Interviewer: The target is the biotin carboxyl carrier protein of acetyl-CoA carboxylase from Pseudomonadota: MLEVTAPFVGIFYRAPRPGAPPYIEVGSQVVEDTTIGIIEVMKLMNAVRAEARGTVVEILVADGAVVEYGQALVRISRGAQRG

The starting binder is a nanobody: QVQLQESGGGLVQAGGSLRLSCAASGSTSSIALMGWYRQAPGKEREFVAAISRGGSTLYADSVKGRFTISRDNAKNTVYLQMNSLKPEDTAVYYCAVGIGGYFGEQYWGQGTQVTVSS

A model of the two together, with the target as the first chain:
């Protein structure tokens, strides 16, 4: 089990803009450069990459929540068991 | 509903230091982030540094090791300590705050001029 953590402080969003579908959901398959969300720092939007291959098993932060450096955002299972 | 008052800008020789301050007032409980941008003549506004209420920081690569952002939560005030200043740091420095929530509002100060002479 791997955690994707916040590389810096900001406001976490699951989608690139209001009304857009989320980048990932629980059950999504990801690879290293898959975008899992964005962190906004003072209106600068920064993509967060999975940086691992696997299946999303949990999304740990709410859309629009403030995240701190090192805070876990998403849990990924590397085993391709069930979706 | 958030007002920002900046201070601390001025003229300084290369290698010198300045400390910028920005006090927030109004609806300050919703402020998620406080920080600084700068804009030099003829250039795009660029991010300098930000700090969360919890103290996590982010710096632009161009200022890492020379600038330190800090905040006093009791005073809703953010500071930027600028050391080892270079002529390329010359810009109008803007205080900014970001409101938490879904694609929330941001507020800007009027800017303070920092001029670094060689």
């Amino acid at each position: 089990m791997l955690e994707v953590t916040a590389p810096f402080v900001g406001i976490f969003y699951r989608a690139p803009r209001p009304g857009a579908p989320p980048y990932i959901e629980v059950g999504s398959q990801v690879v290293e450069d898959t975008t899992i969300g964005i962190i906004e720092v003072m209106k600068l939007m920064n993509a967060v990459r999975a940086e691992a291959r696997g299946t999303v098993v949990e999304i740990l932060v709410a859309d629009g929540a403030v995240v701190e450096y090192g805070q876990a955002l998403v849990r990924i299972s590397r085993g391709a068991q069930r979706g | 509903q958030v007002q920002l008052q900046e201070s601390g800008g001025g003229l300084v020789q290369a290698g010198g230091s300045l400390r910028l301050s920005c006090a927030a007032s109004g609806s300050t409980s919703s402020i998620a982030l406080m920080g600084w941008y700068r804009q030099a003549p003829g250039k795009e506004r660029e991010f300098v540094a930000a700090i969360s209420r919890g103290g996590s920081t982010l710096y632009a690569d161009s200022v890492k090791g020379r600038f330190t952002i800090s905040r006093d939560n009791a005073k809703n005030t953010v500071y930027l300590q600028m050391n080892s200043l270079k002529p390329e740091d010359t810009a109008v420095y803007y205080c900014a705050v970001g409101i938490g929530g879904y694609f929330g509002e941001q507020y800007w100060g009027q800017g303070t001029q920092v001029t670094v002479s060689s």

Where does it sit?

Designer: Against target strands carrying Ile11, Tyr13, Glu40 and Val41, and loops carrying Val9, Ala15 to Pro18, Met42, Lys43, Asp63, Glu68 and Tyr69. Numbering is sequential along each chain, with no antibody scheme. All structures and outcomes here are computed predictions, not measurements.

Interviewer: What does the binder edit S56D do?

Designer: Ser56, in CDR2, touches target Val9 and hydrogen-bonds to Glu68 and the Tyr69 backbone. The predicted effect is negative. No reliable pose emerges, but aspartate plausibly repels Glu68. The start remains the running best.

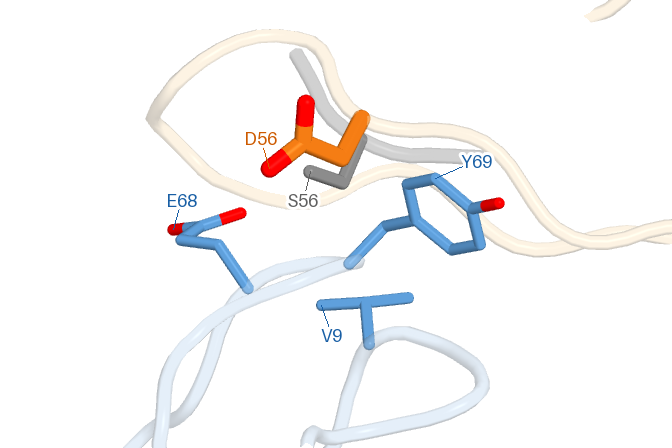
S56D laid onto the earlier pose, with the old side chain gray, the new one orange, and target Val9, Glu68 and Tyr69 blue. Only one of the repeated predictions is pictured each time, with dashes for its possible hydrogen bonds; the description keeps to bonds found in a majority of the models.

Interviewer: And G98R/Y102W, in CDR3?

Designer: Gly98 grazes target Met42, while Tyr102 lies against target Tyr13, Pro18 and Asp63. The pair is expected to enhance affinity and becomes the running best. Arg98 forms a salt bridge with target Glu40, hydrogen-bonds to Tyr13, and touches Ile11 and the like-charged Lys43. Trp102 keeps tyrosine's partners, adding target Ala15, Pro16, Arg17 and a hydrogen bond to Asp63. These gains probably outweigh binder Phe103 losing target Tyr13 and Arg17, though this round cannot divide the credit.

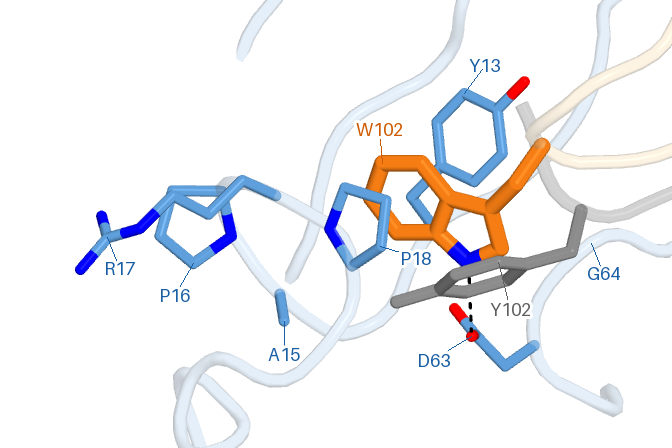
Y102W with target Tyr13, Ala15 to Pro18, and Asp63.

Interviewer: What about A32G/W102F?

Designer: Ala32, in CDR1, touches target Ile11, and Trp102 spans the patch around target Pro18. This is expected to reduce affinity. The pose is uncertain, but both side chains shrink, and phenylalanine cannot donate tryptophan's hydrogen bond.

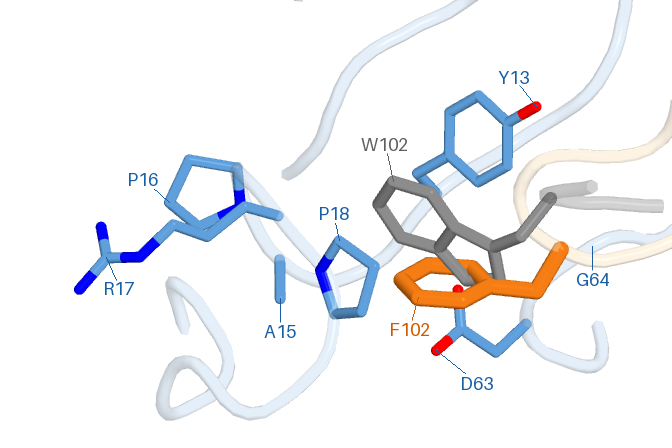
W102F beside target Tyr13, Pro18 and Asp63.

Interviewer: How does L33I/G101L fare?

Designer: Leu33 rests on target Val41 and Met42; Gly101 skims target Ile11, Tyr13 and Gly64. The predicted effect is negative. Ile33 trades target Val41 for Gly10, Leu101 meets target Gly64, and the Trp102 backbone gains a hydrogen bond to target Tyr13. These contacts don't clearly explain the decline.

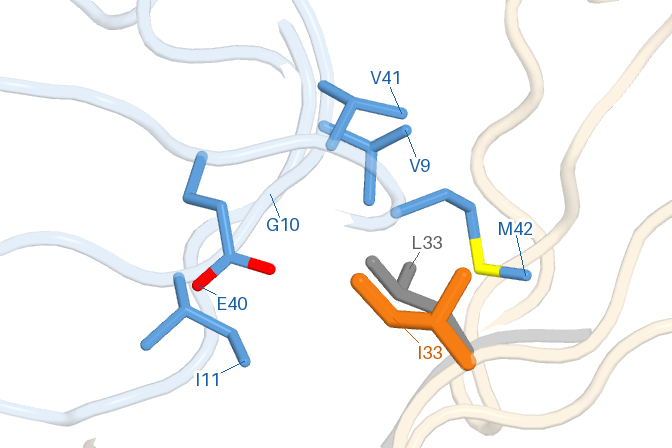
L33I among target Gly10, Val41 and Met42.

Interviewer: And L33P/W102D?

Designer: These replace the leucine on target Val41 and Met42 and the tryptophan bonded to target Asp63. A large reduction in affinity is expected, with no dependable pose. Proline may distort the backbone, while aspartate removes the broad ring and could repel Asp63.

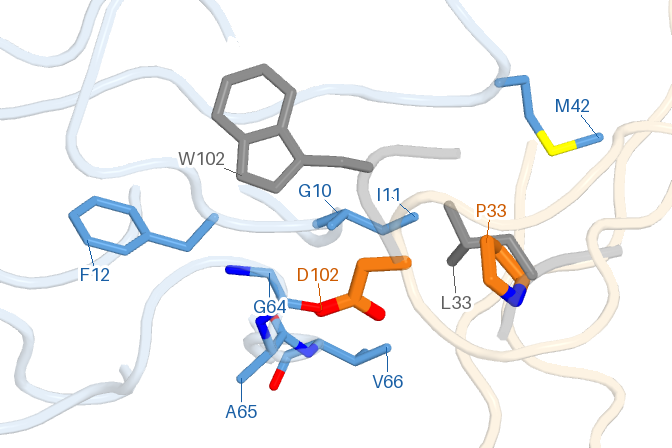
L33P/W102D laid onto the earlier pose, with target Ile11, Met42 and Gly64.

Interviewer: What happens with Q106W?

Designer: Gln106, in CDR3, lies against target Met42 and Lys43. The predicted effect is negative. The new contacts are uncertain; tryptophan may be too bulky beside that loop.

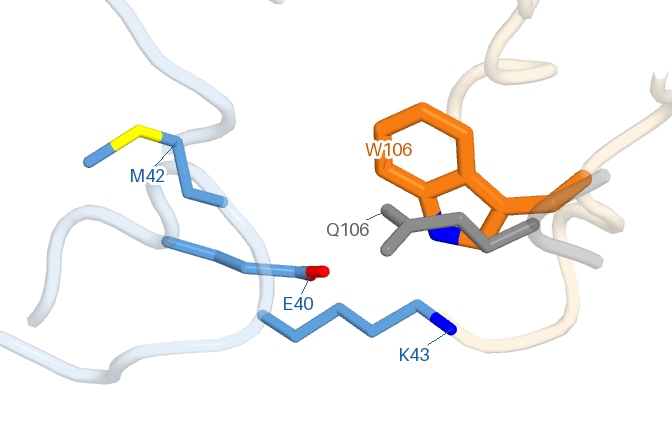
Q106W near target Glu40, Met42 and Lys43.

Interviewer: And S56V/A96I?

Designer: Ser56 hydrogen-bonds to target Glu68 and Tyr69, and Ala96, in CDR3, just reaches target Met42. Together the edits are expected to reduce affinity. The binder cannot be placed reliably, though losing serine's hydroxyl is a plausible cause.

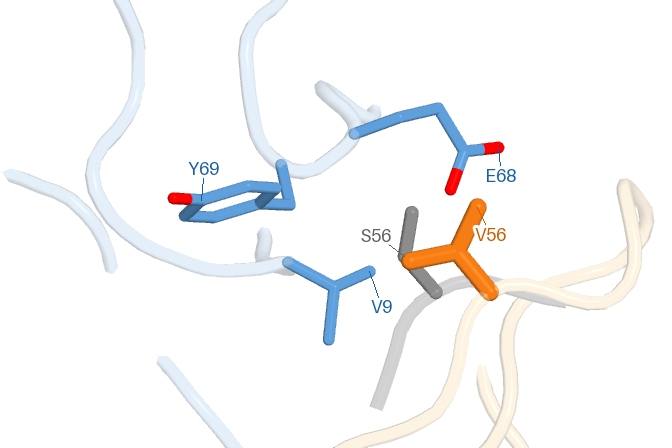
S56V with target Val9, Glu68 and Tyr69.

Interviewer: What about R98I alone?

Designer: Arg98 engages target Glu40, Tyr13, Ile11 and Lys43. The predicted effect is strongly negative. There is no trustworthy pose, but isoleucine can supply neither the salt bridge nor the side-chain hydrogen bond, suggesting that those polar contacts matter.

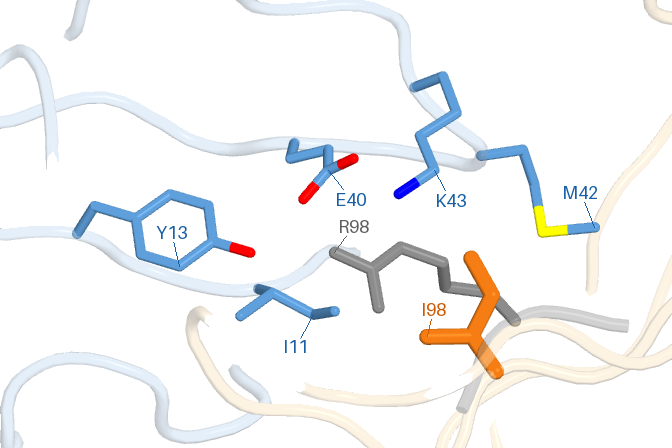
R98I amid target Ile11, Tyr13, Glu40 and Lys43.

Interviewer: And S56W/G104D?

Designer: Ser56 sits against target Val9 and Glu68, and the Gly104 backbone hydrogen-bonds to target Lys43. This is expected to reduce affinity sharply, and the pose is unresolved. Tryptophan may crowd serine's spot, or CDR3 may need glycine's flexibility.

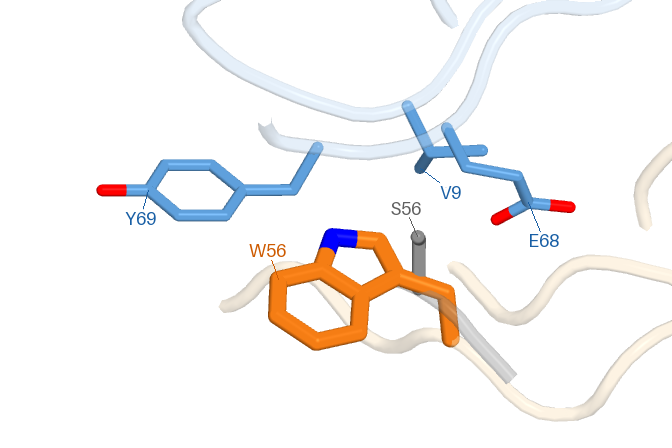
S56W beside target Val9, Glu68 and Tyr69.

Interviewer: What does G54K/A96L do?

Designer: Gly54, in CDR2, only brushes target Glu68, as Ala96 does target Met42. The predicted effect is positive, making this the running best. Lys54 now rests against Glu68, without a modelled salt bridge, and Leu96 against Met42. The added packing may help, although binder Ala32, Tyr37 and Arg98 lose packing against target Ile11, Met42 and Lys43, respectively. Neither edit can be credited alone.

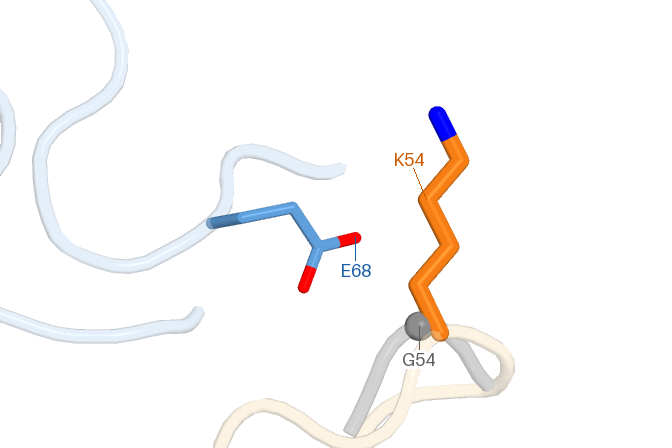
G54K with target Glu68.

Interviewer: And S56T?

Designer: Ser56 still touches target Val9 and bonds to Glu68 and the Tyr69 backbone. Here the predicted effect is strongly negative. Thr56 touches Val9 and Tyr69 and keeps the Glu68 hydrogen bond, but loses the backbone bond and the packing against Glu68. Its extra methyl probably shifts the hydroxyl in a tight space.

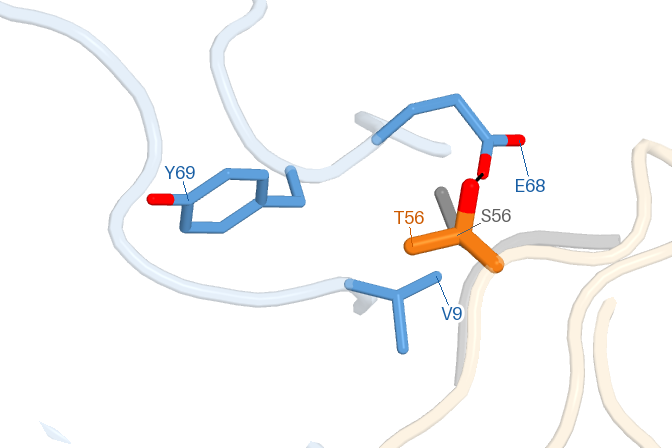
S56T against target Val9, Glu68 and Tyr69.

Interviewer: How about K54I/G104T?

Designer: Lys54 contacts target Glu68, while Gly104 now only skims target Lys43. The pair is expected to reduce affinity greatly. Without a credible pose, I can only suspect the loss of a positive charge near Glu68 or of flexibility in CDR3.

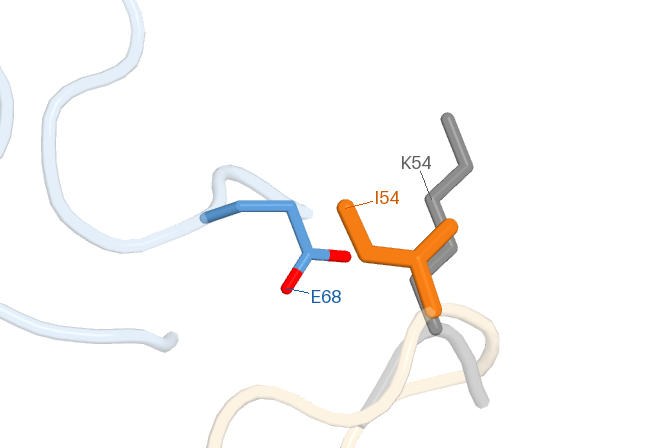
K54I beside target Glu68.

Interviewer: And L33Y/W102I?

Designer: Leu33 touches target Met42; Trp102 covers target Tyr13, Ala15, Arg17, Pro18 and Asp63. A strongly negative effect is predicted, with the placement uncertain. Tyrosine may be too large beside Met42, and isoleucine lacks tryptophan's flat surface and hydrogen-bond donor.

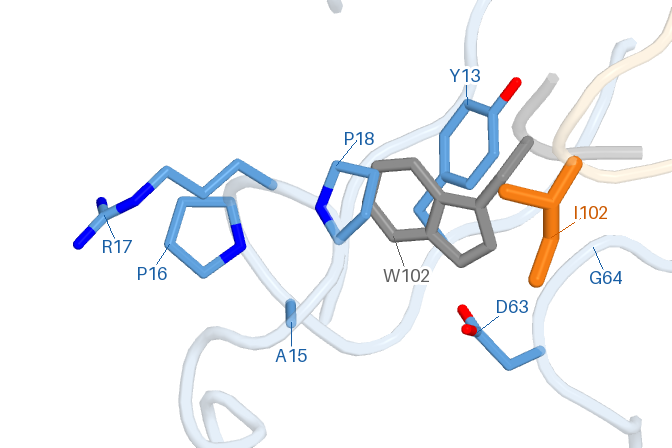
W102I with target Tyr13, Pro18 and Asp63.

Interviewer: What about L33I/A50S?

Designer: Binder Leu33 and Ala50 both lean on target Met42. These edits are expected to reduce affinity substantially. No firm pose results, but altered branching and a new hydroxyl could spoil the nonpolar seat for that methionine.

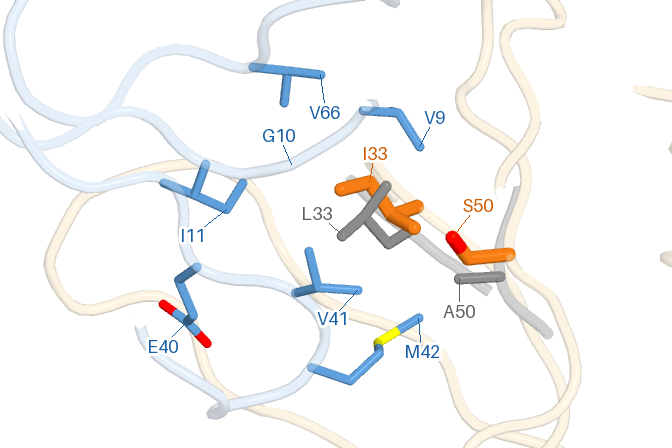
L33I/A50S near target Val9, Val41 and Met42.

Interviewer: And L96V?

Designer: Leu96 contacts target Met42. The predicted effect is positive, so valine joins the running best. Val96 still touches Met42, binder Ala32 and Arg98 regain target Ile11 and Lys43, and binder Gln106 gains a hydrogen bond to the Met42 backbone. The smaller side chain seems to let its neighbours settle closer.

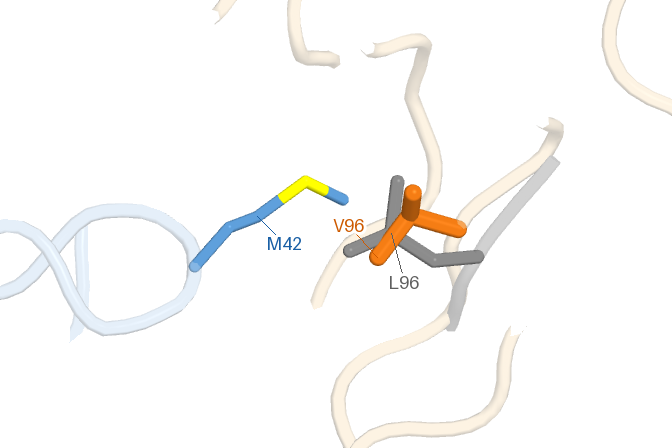
L96V beside target Met42.

Interviewer: How does S56N/R98K fare?

Designer: Ser56 contacts target Val9, Glu68 and the Tyr69 backbone; Arg98 contacts target Ile11, Tyr13, Glu40 and Lys43. The predicted effect is strongly negative. Asn56 keeps serine's contacts, and Lys98 keeps Ile11 and the Glu40 salt bridge but loses Tyr13 and Lys43. Binder Leu33 leaves target Val41 and Met42, and Trp102 leaves target Arg17, although binder Gly101 and Phe103 gain backbone hydrogen bonds. Charge alone may not replace arginine, but either edit could be responsible.

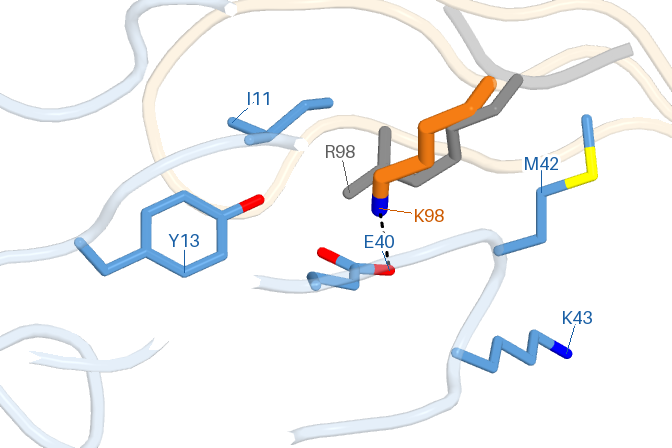
R98K among target Ile11, Tyr13, Glu40 and Lys43.

Interviewer: And W102Y?

Designer: Trp102 covers target Tyr13 and Ala15 to Pro18, and hydrogen-bonds to Asp63. Restoring tyrosine is expected to reduce affinity, so tryptophan stays. Tyr102 touches only target Tyr13, Pro18 and Asp63, without that bond. Binder Phe103 regains target Tyr13, but binder Ala32 and Arg98 lose packing. This isolated edit suggests that tryptophan's reach and hydrogen bond contribute on their own.

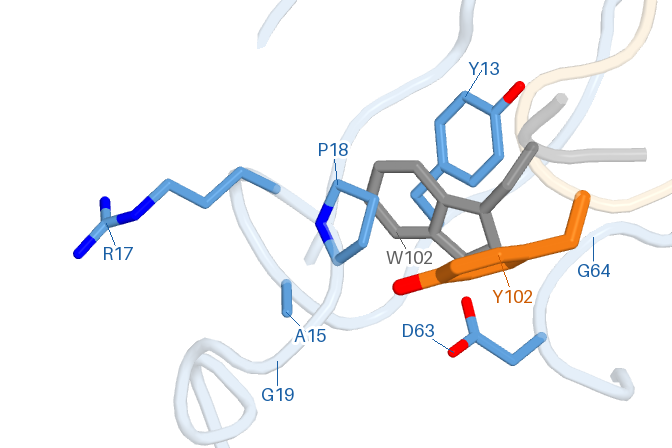
W102Y with target Tyr13, Pro18 and Asp63.

Interviewer: Which design is best overall?

Designer: The one carrying G54K/A96V/G98R/Y102W: QVQLQESGGGLVQAGGSLRLSCAASGSTSSIALMGWYRQAPGKEREFVAAISRKGSTLYADSVKGRFTISRDNAKNTVYLQMNSLKPEDTAVYYCVVRIGGWFGEQYWGQGTQVTVSS

It is expected to enhance affinity greatly over the start, and its modelled interface is moderately confident.

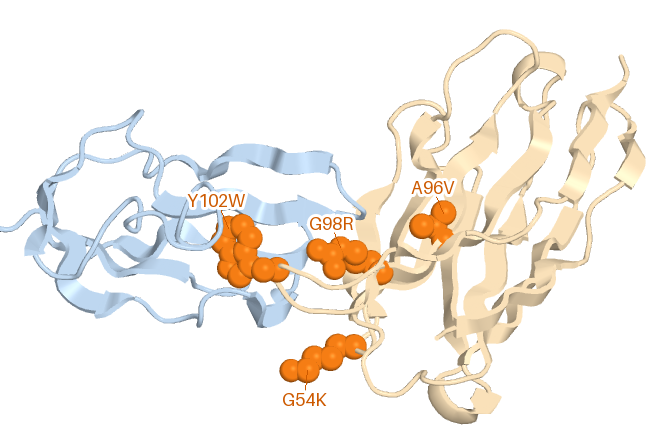
The final complex, with the target pale blue, the binder pale orange and the changed side chains as orange spheres.

Interviewer: So what does this target want from a binder?

Designer: In CDR3, the predictions favor tryptophan at 102, spread across target Tyr13, the Pro18 loop and Asp63, and arginine at 98, linking target Glu40 and Tyr13. Around target Met42 they favor modest nonpolar side chains: binder Leu33, Ala50 and Val96, though the first two change only in paired edits. Near target Glu68 they favor a small serine at binder position 56 and accept lysine at 54, whose separate contribution is unknown.

They disfavor every replacement tried for binder Ser56, even threonine, as well as smaller residues at 102, isoleucine at 98 and tryptophan at 106. More tentatively, they favor leaving the binder's glycines at 101 and 104 alone.